# A nanobody against a sigma-24 subunit

The starting design is a 118-residue nanobody that sits on a mostly helical surface of its target, an ECF-subfamily sigma-24 subunit of RNA polymerase from Micromonosporaceae. Every structure and binding outcome here is computed, and none comes from measurement.

Target sequence: MSDRDAAFADYFAARSDAMRGTAYLLCGDWHRAEDLVQSAFVKLYLVWNRVSRHEVLDNYVRQILIRTFLDERRRGWWRRERVGGDNVEPAAPSDSPETRLVLLRALASVAPRQRAVLVLRYWEDLSIEDVAALLDCSPGTVKSQAARGLDTLRGLLATTHSGIEMGK

Starting design: QVQLVESGGGLVQAGGSLRLSCVVSGSSFSTAILGWYRQAPGKQRELVAAIFSGRFTDYVDSVKGRFTISKDNAKKTVYLQMNSLKPEDTADYFCNLLDTDDGVIDVWGQGTQVTVSS

Folding the sequences together gives this model.
Amino acid sequence: MSDRDAAFADYFAARSDAMRGTAYLLCGDWHRAEDLVQSAFVKLYLVWNRVSRHEVLDNYVRQILIRTFLDERRRGWWRRERVGGDNVEPAAPSDSPETRLVLLRALASVAPRQRAVLVLRYWEDLSIEDVAALLDCSPGTVKSQAARGLDTLRGLLATTHSGIEMGK
Amino acid sequence: QVQLVESGGGLVQAGGSLRLSCVVSGSSFSTAILGWYRQAPGKQRELVAAIFSGRFTDYVDSVKGRFTISKDNAKKTVYLQMNSLKPEDTADYFCNLLDTDDGVIDVWGQGTQVTVSS
């Protein structure tokens, strides 16, 4: 195994689980999340020698995940109008299955672009400017999308499970 | 067909500044990793700076704090602002576009010479 391939394998081992978590919050489906992550890391391997800092590497992977997710939702939205199918959600690993399932259901009800903003801002803890760069939009758009997504999420969590308050 | 045209090179005194430009045509500019590389006589081509999404950057240590990479999506142009130039910065500077969206595109420009005199 070359030094390049060993360094890539180390990065993959260090970061793939976190990226899988991000993809899962976007997709709500572990199999889709796994496919998304695998595709993104193949693309990262193609550029591996051109960038050397974890910040660039992580954000390259994030952009691929987000762009692919959003593209699929646009195409899937058009196809869903004709097909009308639902995906079966697999069991997810969880410390608190009821709370996690409620959150995942609520996130799935948030519009895809707003959901991406929420995940990047609050799960990945990225700045407004970083998210704006990843989504190719203005910081003002990020702020408005986050506010709208949070309003939707709060409304869904409040009405669905009044007893599951996370102390946020 | 993706084409890259560099400009802005020349002769400059040590401590001076230059701004390199690379105009990209025939590509989806916004999704690519764009970079500046340099090659001095008898040496291998090395990364100088890379930029992704107009914000995420990478620099070789010897140029940190002196060089700044940036891009303008409307003009499809990537820039390298080179300040506090040293004779060690003398090289041919090459623009590179790497895009893995729907295949692999890996294109180089023809280069622009930077010469820093002491």

Residues are numbered sequentially along each chain, without an antibody numbering scheme.

All three binding loops take part. In CDR1, the binder's Thr31 and Ile33 lie against the target's Val51, Tyr60 and Arg67. CDR2 reaches from the target's loop at Ser52 and Arg53, across the helix bearing Asn59 and Tyr60, to a patch around Asp130 and Ala133. CDR3 covers the target's Leu46 and Val47 and forms salt bridges with its Arg50 and Arg67.

Each candidate is made from the parent, the best design so far, and is compared with it. A substitution carries forward only when its candidate becomes the parent.

## The target's Arg50–Arg53 stretch and Arg67

The first candidate carries Asp58→Met. The binder's Asp58 hydrogen-bonds to the target's Ser52, including its backbone, and rests against the neighboring Arg53. Predicted affinity falls sharply. The candidate cannot be placed reliably, but methionine is a poor hydrogen-bonding partner and probably leaves this loop's polar groups unsatisfied.

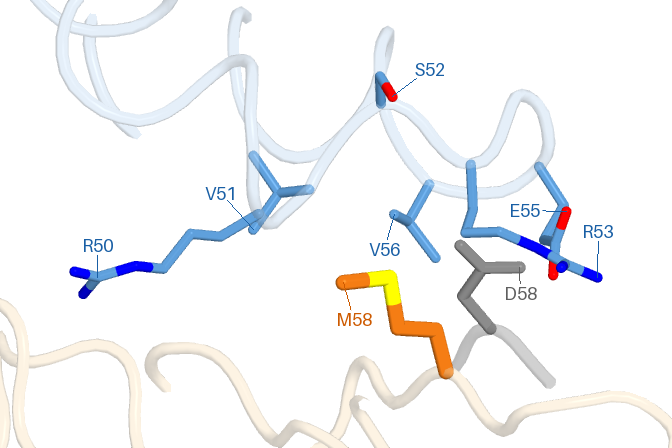
Asp58→Met near the target's Ser52 and Arg53, with the old side chain gray, the new one orange and target residues blue. Only one of the repeated predictions is pictured each time, with dashes for its possible hydrogen bonds; the description keeps to bonds found in a majority of the models.

Thr31→Gln lengthens a CDR1 side chain that lies against the target's Arg67. Predicted affinity is essentially unchanged, and the parent stays. Glutamine touches the same arginine, suggesting that either polar side chain can serve here.

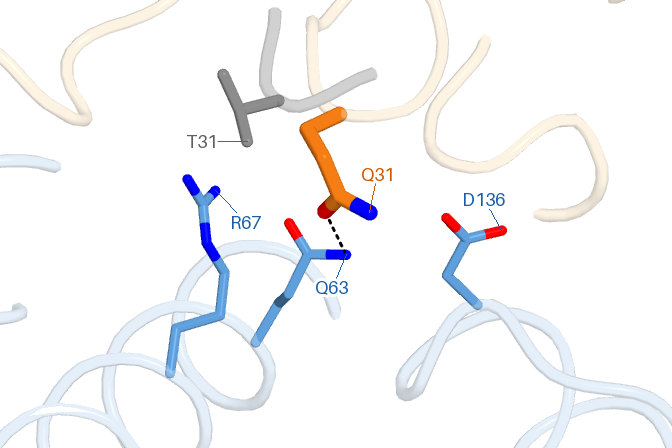
Thr31→Gln with the target's Gln63, Arg67 and Asp136.

In CDR3, Asp106→Gly replaces the salt-bridge partner of the target's Arg50. The predicted effect is strongly negative, and the binding geometry becomes uncertain. Loss of the charge pair is a likely cause, though glycine may also loosen the loop.

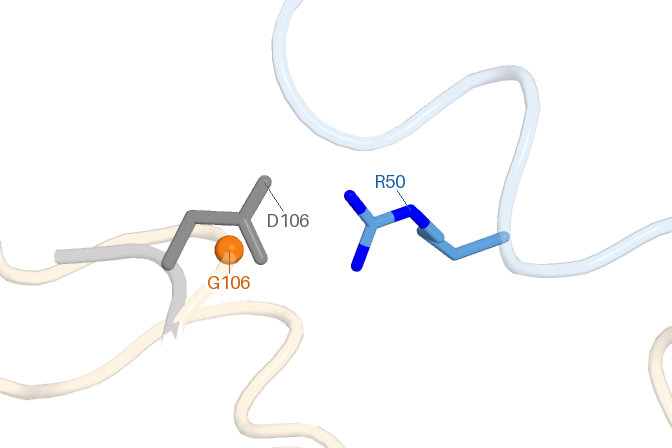
Asp106→Gly, overlaid on the parent's pose, beside the target's Arg50.

## CDR2 and the helices bearing Tyr60 and Ala133

The next candidate combines Phe52→His and Phe56→Gly. The binder's Phe52 contacts the target's Asn59, Tyr60 and Gln63, while its Phe56 contacts the target's Asn59, Asp130, Ala133 and Leu134. This is expected to be a much weaker binder. No dependable arrangement emerges, and although both substitutions remove nonpolar surface, their shares of the loss cannot be separated here.

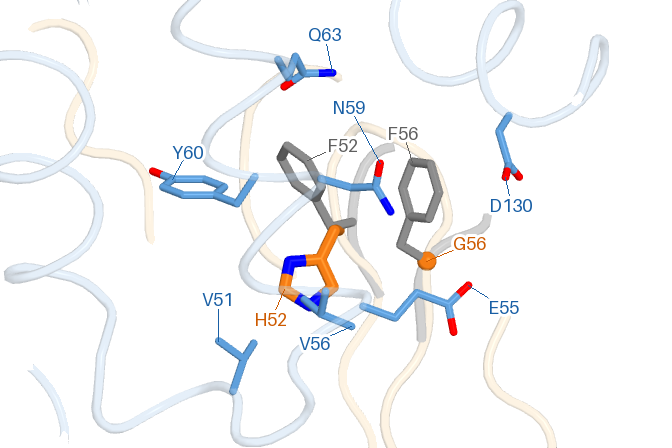
Phe52→His and Phe56→Gly, overlaid on the parent's pose, with the target's Asn59, Tyr60, Gln63 and Asp130.

Ser53→Arg changes a binder residue that hydrogen-bonds to the target's Gln63 and touches its Ala133. The substitution is predicted to impair binding. Its contacts are uncertain, but a long, charged side chain may fit poorly where serine sits.

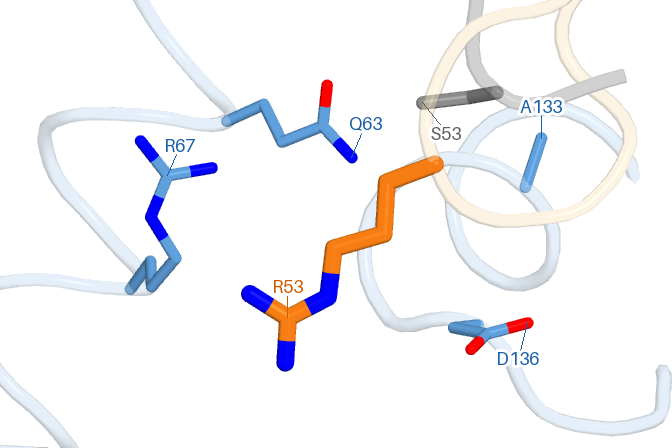
Ser53→Arg among the target's Gln63, Arg67, Ala133 and Asp136.

Phe56→Ser replaces the ring lying between the target's Asn59 and its Asp130, Ala133 and Leu134. Predicted affinity falls. The model does not settle on a placement, but serine is plausibly too small to span these helices.

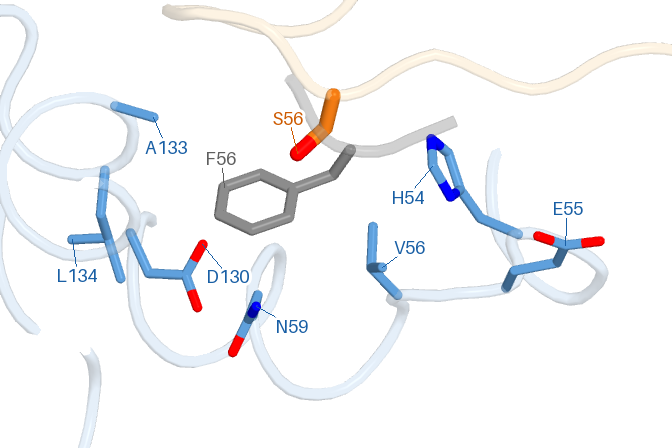
Phe56→Ser with the target's Asn59, Asp130, Ala133 and Leu134.

Phe56→Tyr adds a hydroxyl to that same ring, while Asp106→Asn neutralizes the partner of the target's Arg50. Together they are far inferior by the score, with no trustworthy geometry. Losing the charge would fit the earlier glycine result at binder position 106, but the tyrosine may also contribute.

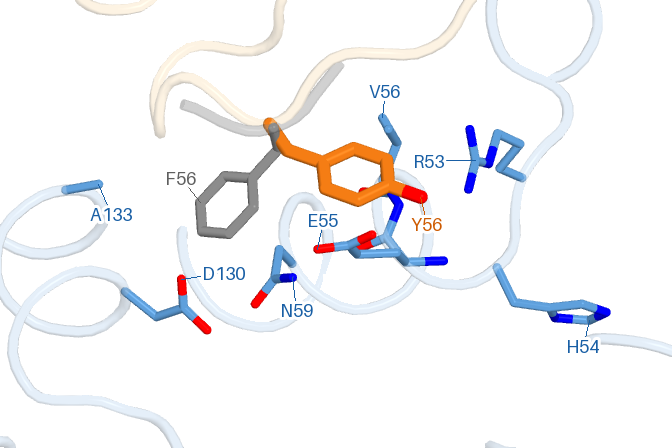
Phe56→Tyr, overlaid on the parent's pose, near the target's Asn59, Asp130 and Ala133.

Ser53→Ala removes the hydroxyl that bonds to the target's Gln63, beside its Ala133. Predicted affinity rises, and this candidate becomes the parent. Alanine keeps the Ala133 contact without the hydrogen bond. A hydroxyl must shed water to enter an interface, and this one's bond may not repay that cost.

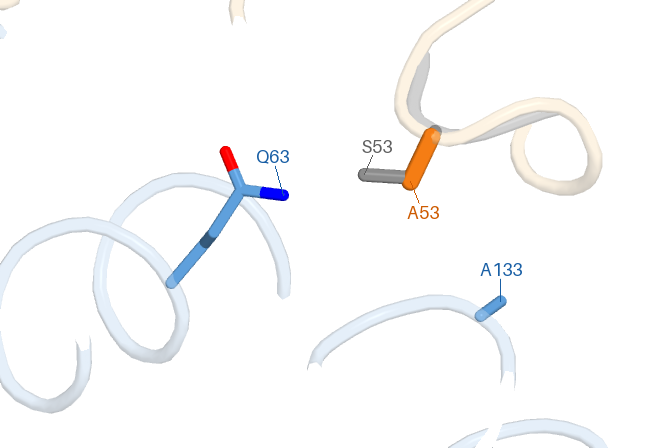
Ser53→Ala with the target's Gln63 and Ala133.

With Ala53 now in the binder, Phe52→Ser replaces the ring against the target's Asn59, Tyr60 and Gln63. The predicted effect is large and negative. Serine hydrogen-bonds to the target's Asn59 and touches its Val56, and CDR1 gains bonds to its Gln63 and Asp136. However, position 52 leaves Tyr60, and the binder's Ala53 and Arg55 lose contact with the target's Ala133. The new polar bonds apparently cannot replace the lost packing.

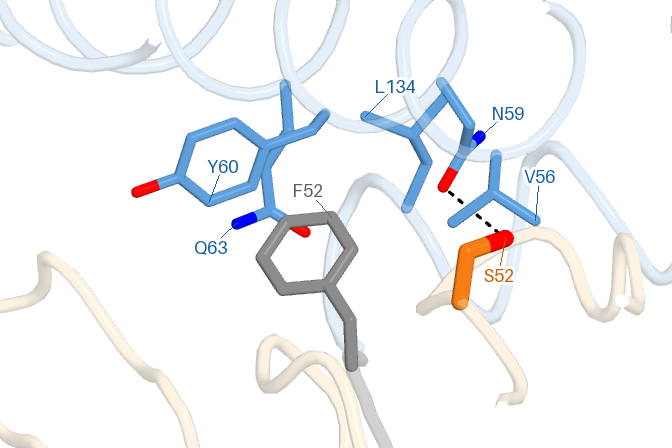
Phe52→Ser with the target's Val56, Asn59, Tyr60 and Gln63.

Phe52→His, this time alone, puts a different ring in the position facing the target's Asn59, Tyr60 and Gln63. Predicted affinity drops steeply, and the complex is poorly defined. Histidine is aromatic but much more polar, so a ring in itself seems insufficient.

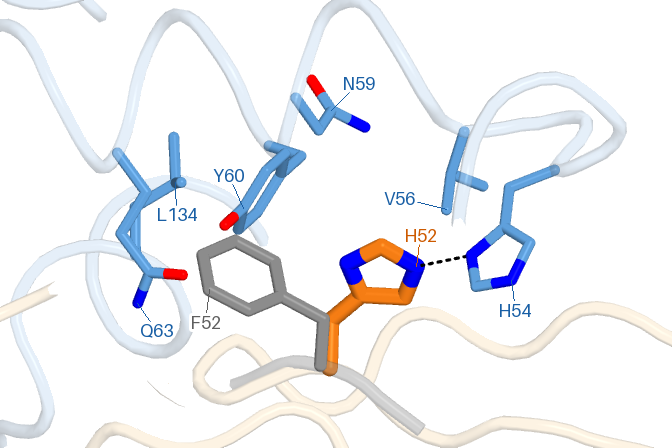
Phe52→His near the target's Asn59, Tyr60 and Gln63.

Phe56→Trp and Asp58→Gln come together. In this parent, Phe56 touches the target's Val56, Asn59, Asp130 and Leu134, while Asp58 bonds to the target's Ser52 and forms a salt bridge with its Arg53. The pair is predicted to improve binding, and both pass into the new parent.

Tryptophan keeps the old ring's contacts and adds the target's Glu55 and Ala133. Glutamine gives up the salt bridge but keeps the Ser52 bonds, bonds to the Arg53 backbone and touches the target's Val51. Elsewhere, the binder's Tyr37 and Thr31 backbone gain hydrogen bonds to the target's Arg50 and Gln63, respectively. Broader packing and a better match to the loop are both plausible reasons, and neither substitution can take sole credit.

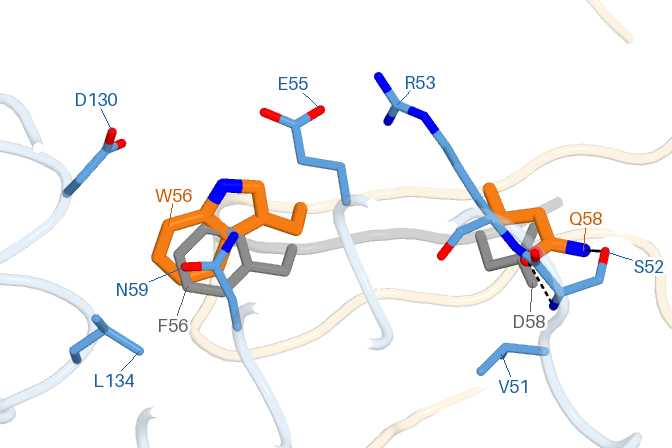
Phe56→Trp and Asp58→Gln with the target's Ser52, Arg53, Glu55, Asn59 and Asp130.

## The surface around the target's Val47 and Arg50

Ile33→Phe and Asn96→Tyr introduce aromatic rings. The binder's Ile33 touches the target's Val51 and Tyr60, and its Asn96 hydrogen-bonds to the target's Arg50. A much weaker binder is expected. Phe33 touches only Val51, and Tyr96 lies against Arg50 without the hydrogen bond, while the binder's Tyr37 switches to that arginine's backbone. The added bulk may disturb the polar network, though either substitution could be responsible.

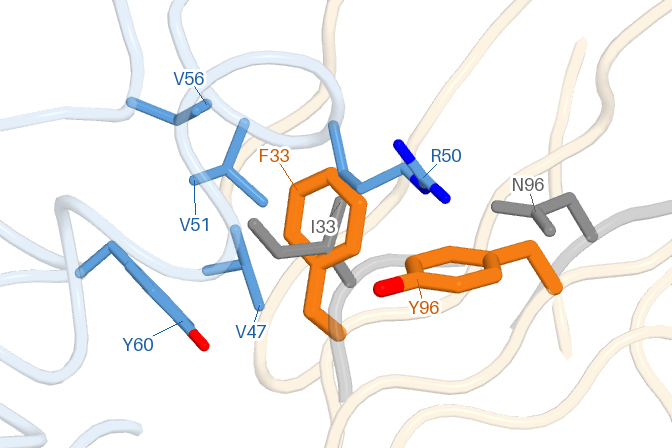
Ile33→Phe and Asn96→Tyr with the target's Arg50, Val51 and Tyr60.

Leu98→Glu puts an acid where leucine rests against the target's Val47 and Arg50. The candidate is inferior by the score. Glutamate keeps both contacts and forms a salt bridge with Arg50, but CDR1 loses its bond to the target's Gln63 and its contact with Val51. The cost of placing a charge beside nonpolar Val47 probably outweighs the new pairing.

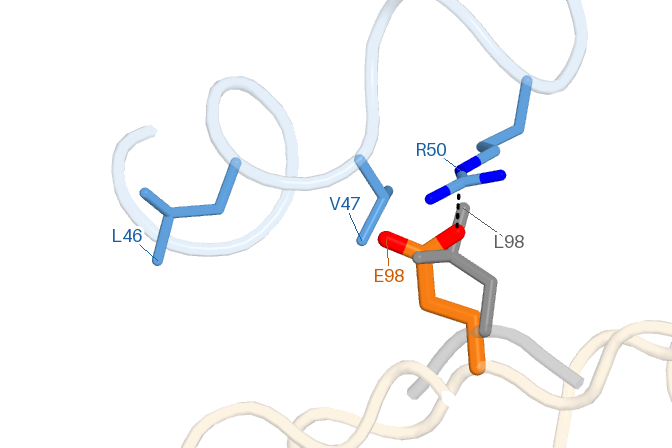
Leu98→Glu beside the target's Leu46, Val47 and Arg50.

Asn96→Trp exchanges the amide that bonds to the target's Arg50 for an indole ring. Predicted affinity falls a long way. Tryptophan touches Arg50 without hydrogen-bonding, and CDR1 loses contacts with the target's Gln63 and Val51. This suggests that a bulky residue at binder position 96 is enough to unsettle the neighboring loop.

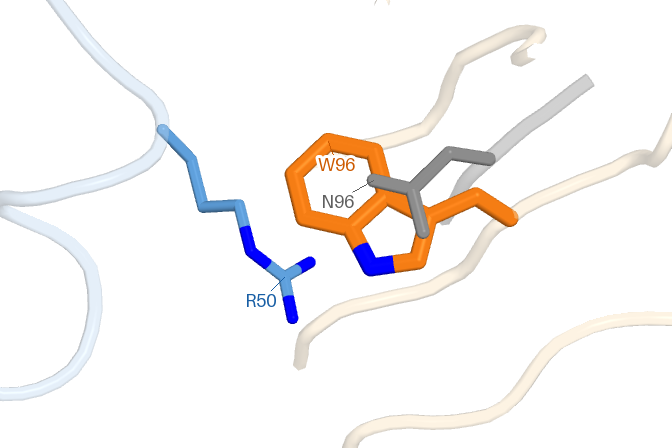
Asn96→Trp beside the target's Arg50.

## Across the three binding loops

Gln58→Tyr is paired with Asp99→Tyr. The binder's Gln58 bonds to the target's Ser52 and Arg53, whereas its Asp99 only grazes the target's Tyr60. The pair is predicted to impair binding severely, and the pose is unreliable. Tyrosine may be unable to reproduce glutamine's bonds, but the effect of position 99 remains unknown.

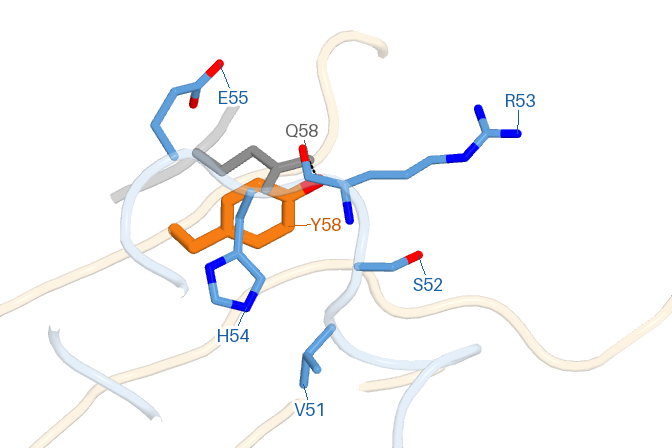
Gln58→Tyr near the target's Val51, Ser52 and Arg53.

Phe52→Asn changes the ring against the target's Asn59, Tyr60 and Gln63, while Asp106→Glu lengthens the acid paired with its Arg50. The predicted effect is heavily negative, with no clear placement. Another polar residue at binder position 52 could account for this, so the candidate says little about glutamate at 106.

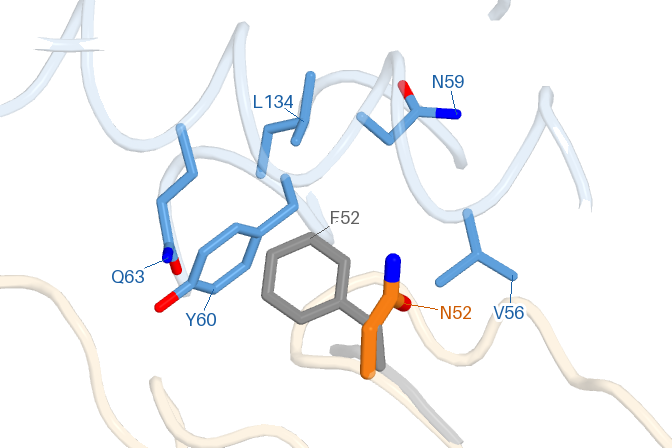
Phe52→Asn, overlaid on the parent's pose, with the target's Asn59, Tyr60 and Gln63.

Phe52→Leu puts a branched aliphatic side chain in place of the ring touching the target's Asn59, Tyr60 and Gln63. This candidate is expected to be a stronger binder and becomes the parent. Leucine keeps the Asn59 and Tyr60 contacts but leaves Gln63, and the binder's Asp101 gains a salt bridge with the target's Lys43. Set beside serine and histidine, leucine suggests that nonpolar character matters more here than aromaticity.

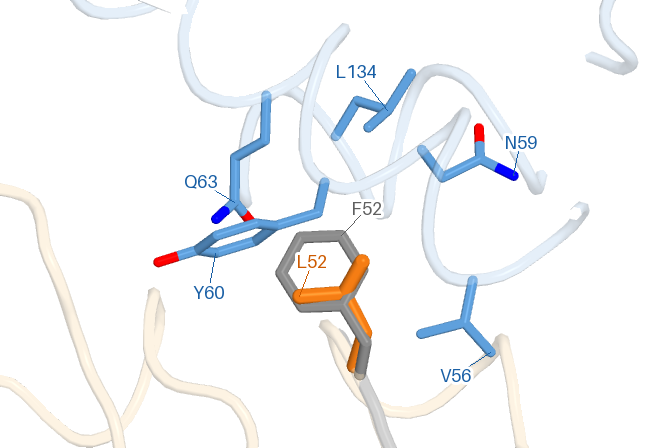
Phe52→Leu with the target's Val56, Asn59, Tyr60 and Gln63.

Ser30→Gly accompanies Asp106→Gly. The binder's Ser30 only brushes the target's Gln63 and Asp136, while its Asp106 still pairs with the target's Arg50. Predicted affinity falls markedly. Neither glycine holds a lasting contact, the binder's Tyr37 loses its bond to Arg50, and its Thr31 loses its contacts with the target's Gln63 and Arg67. The missing salt bridge is the likelier cause, given the earlier result for Asp106→Gly alone.

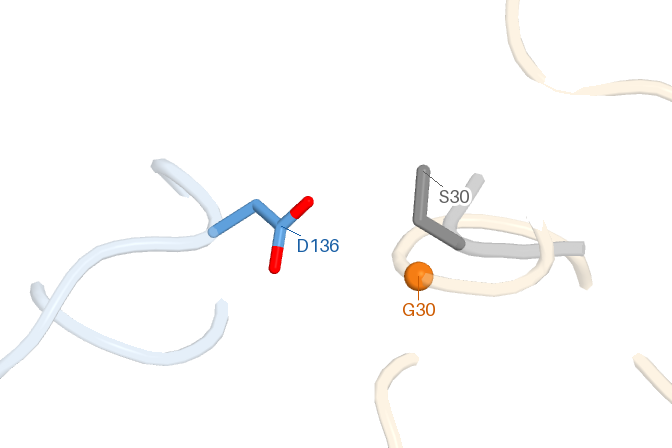
Ser30→Gly near the target's Asp136.

## The whole interface

The best design overall carries Phe52→Leu, Ser53→Ala, Phe56→Trp and Asp58→Gln, all in CDR2. Its predicted affinity is far above that of the starting design, and its interface is modelled with confidence.

Final design: QVQLVESGGGLVQAGGSLRLSCVVSGSSFSTAILGWYRQAPGKQRELVAAILAGRWTQYVDSVKGRFTISKDNAKKTVYLQMNSLKPEDTADYFCNLLDTDDGVIDVWGQGTQVTVSS

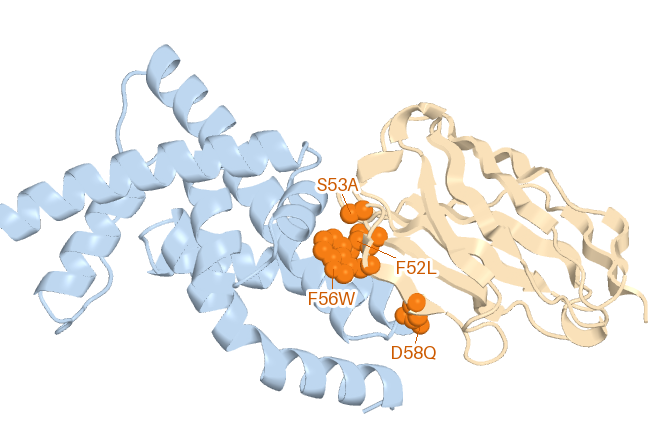
The final complex, with the target pale blue, the binder pale orange and side chains that differ from the start as orange spheres.

In CDR2, the predictions favor a nonpolar residue at position 52 against the target's Asn59 and Tyr60, with leucine the best of those tried, and a small alanine at 53 against the target's Ala133. They also favor a broad tryptophan at 56 bridging the target's helices, together with a glutamine at 58 that hydrogen-bonds to the target's Ser52–Arg53 loop. These last two are supported only as a pair.

Around the target's Arg50, the predictions favor keeping the binder's acidic Asp106, compact polar Asn96 and nonpolar Leu98, with framework Tyr37 adding a hydrogen bond. The binder's Arg55 pairs with the target's Asp130, its Thr100 bonds to the target's Tyr60, and its Asp101 pairs with the target's Lys43 and Arg67, although no candidate tests these positions.

The predictions argue against polar residues at binder position 52, arginine at 53, serine at 56, methionine at 58, bulky rings at 96, an acid at 98 and removal of the acid at 106. On this surface, a new hydrogen bond or salt bridge is not enough to raise predicted affinity when the surrounding packing suffers.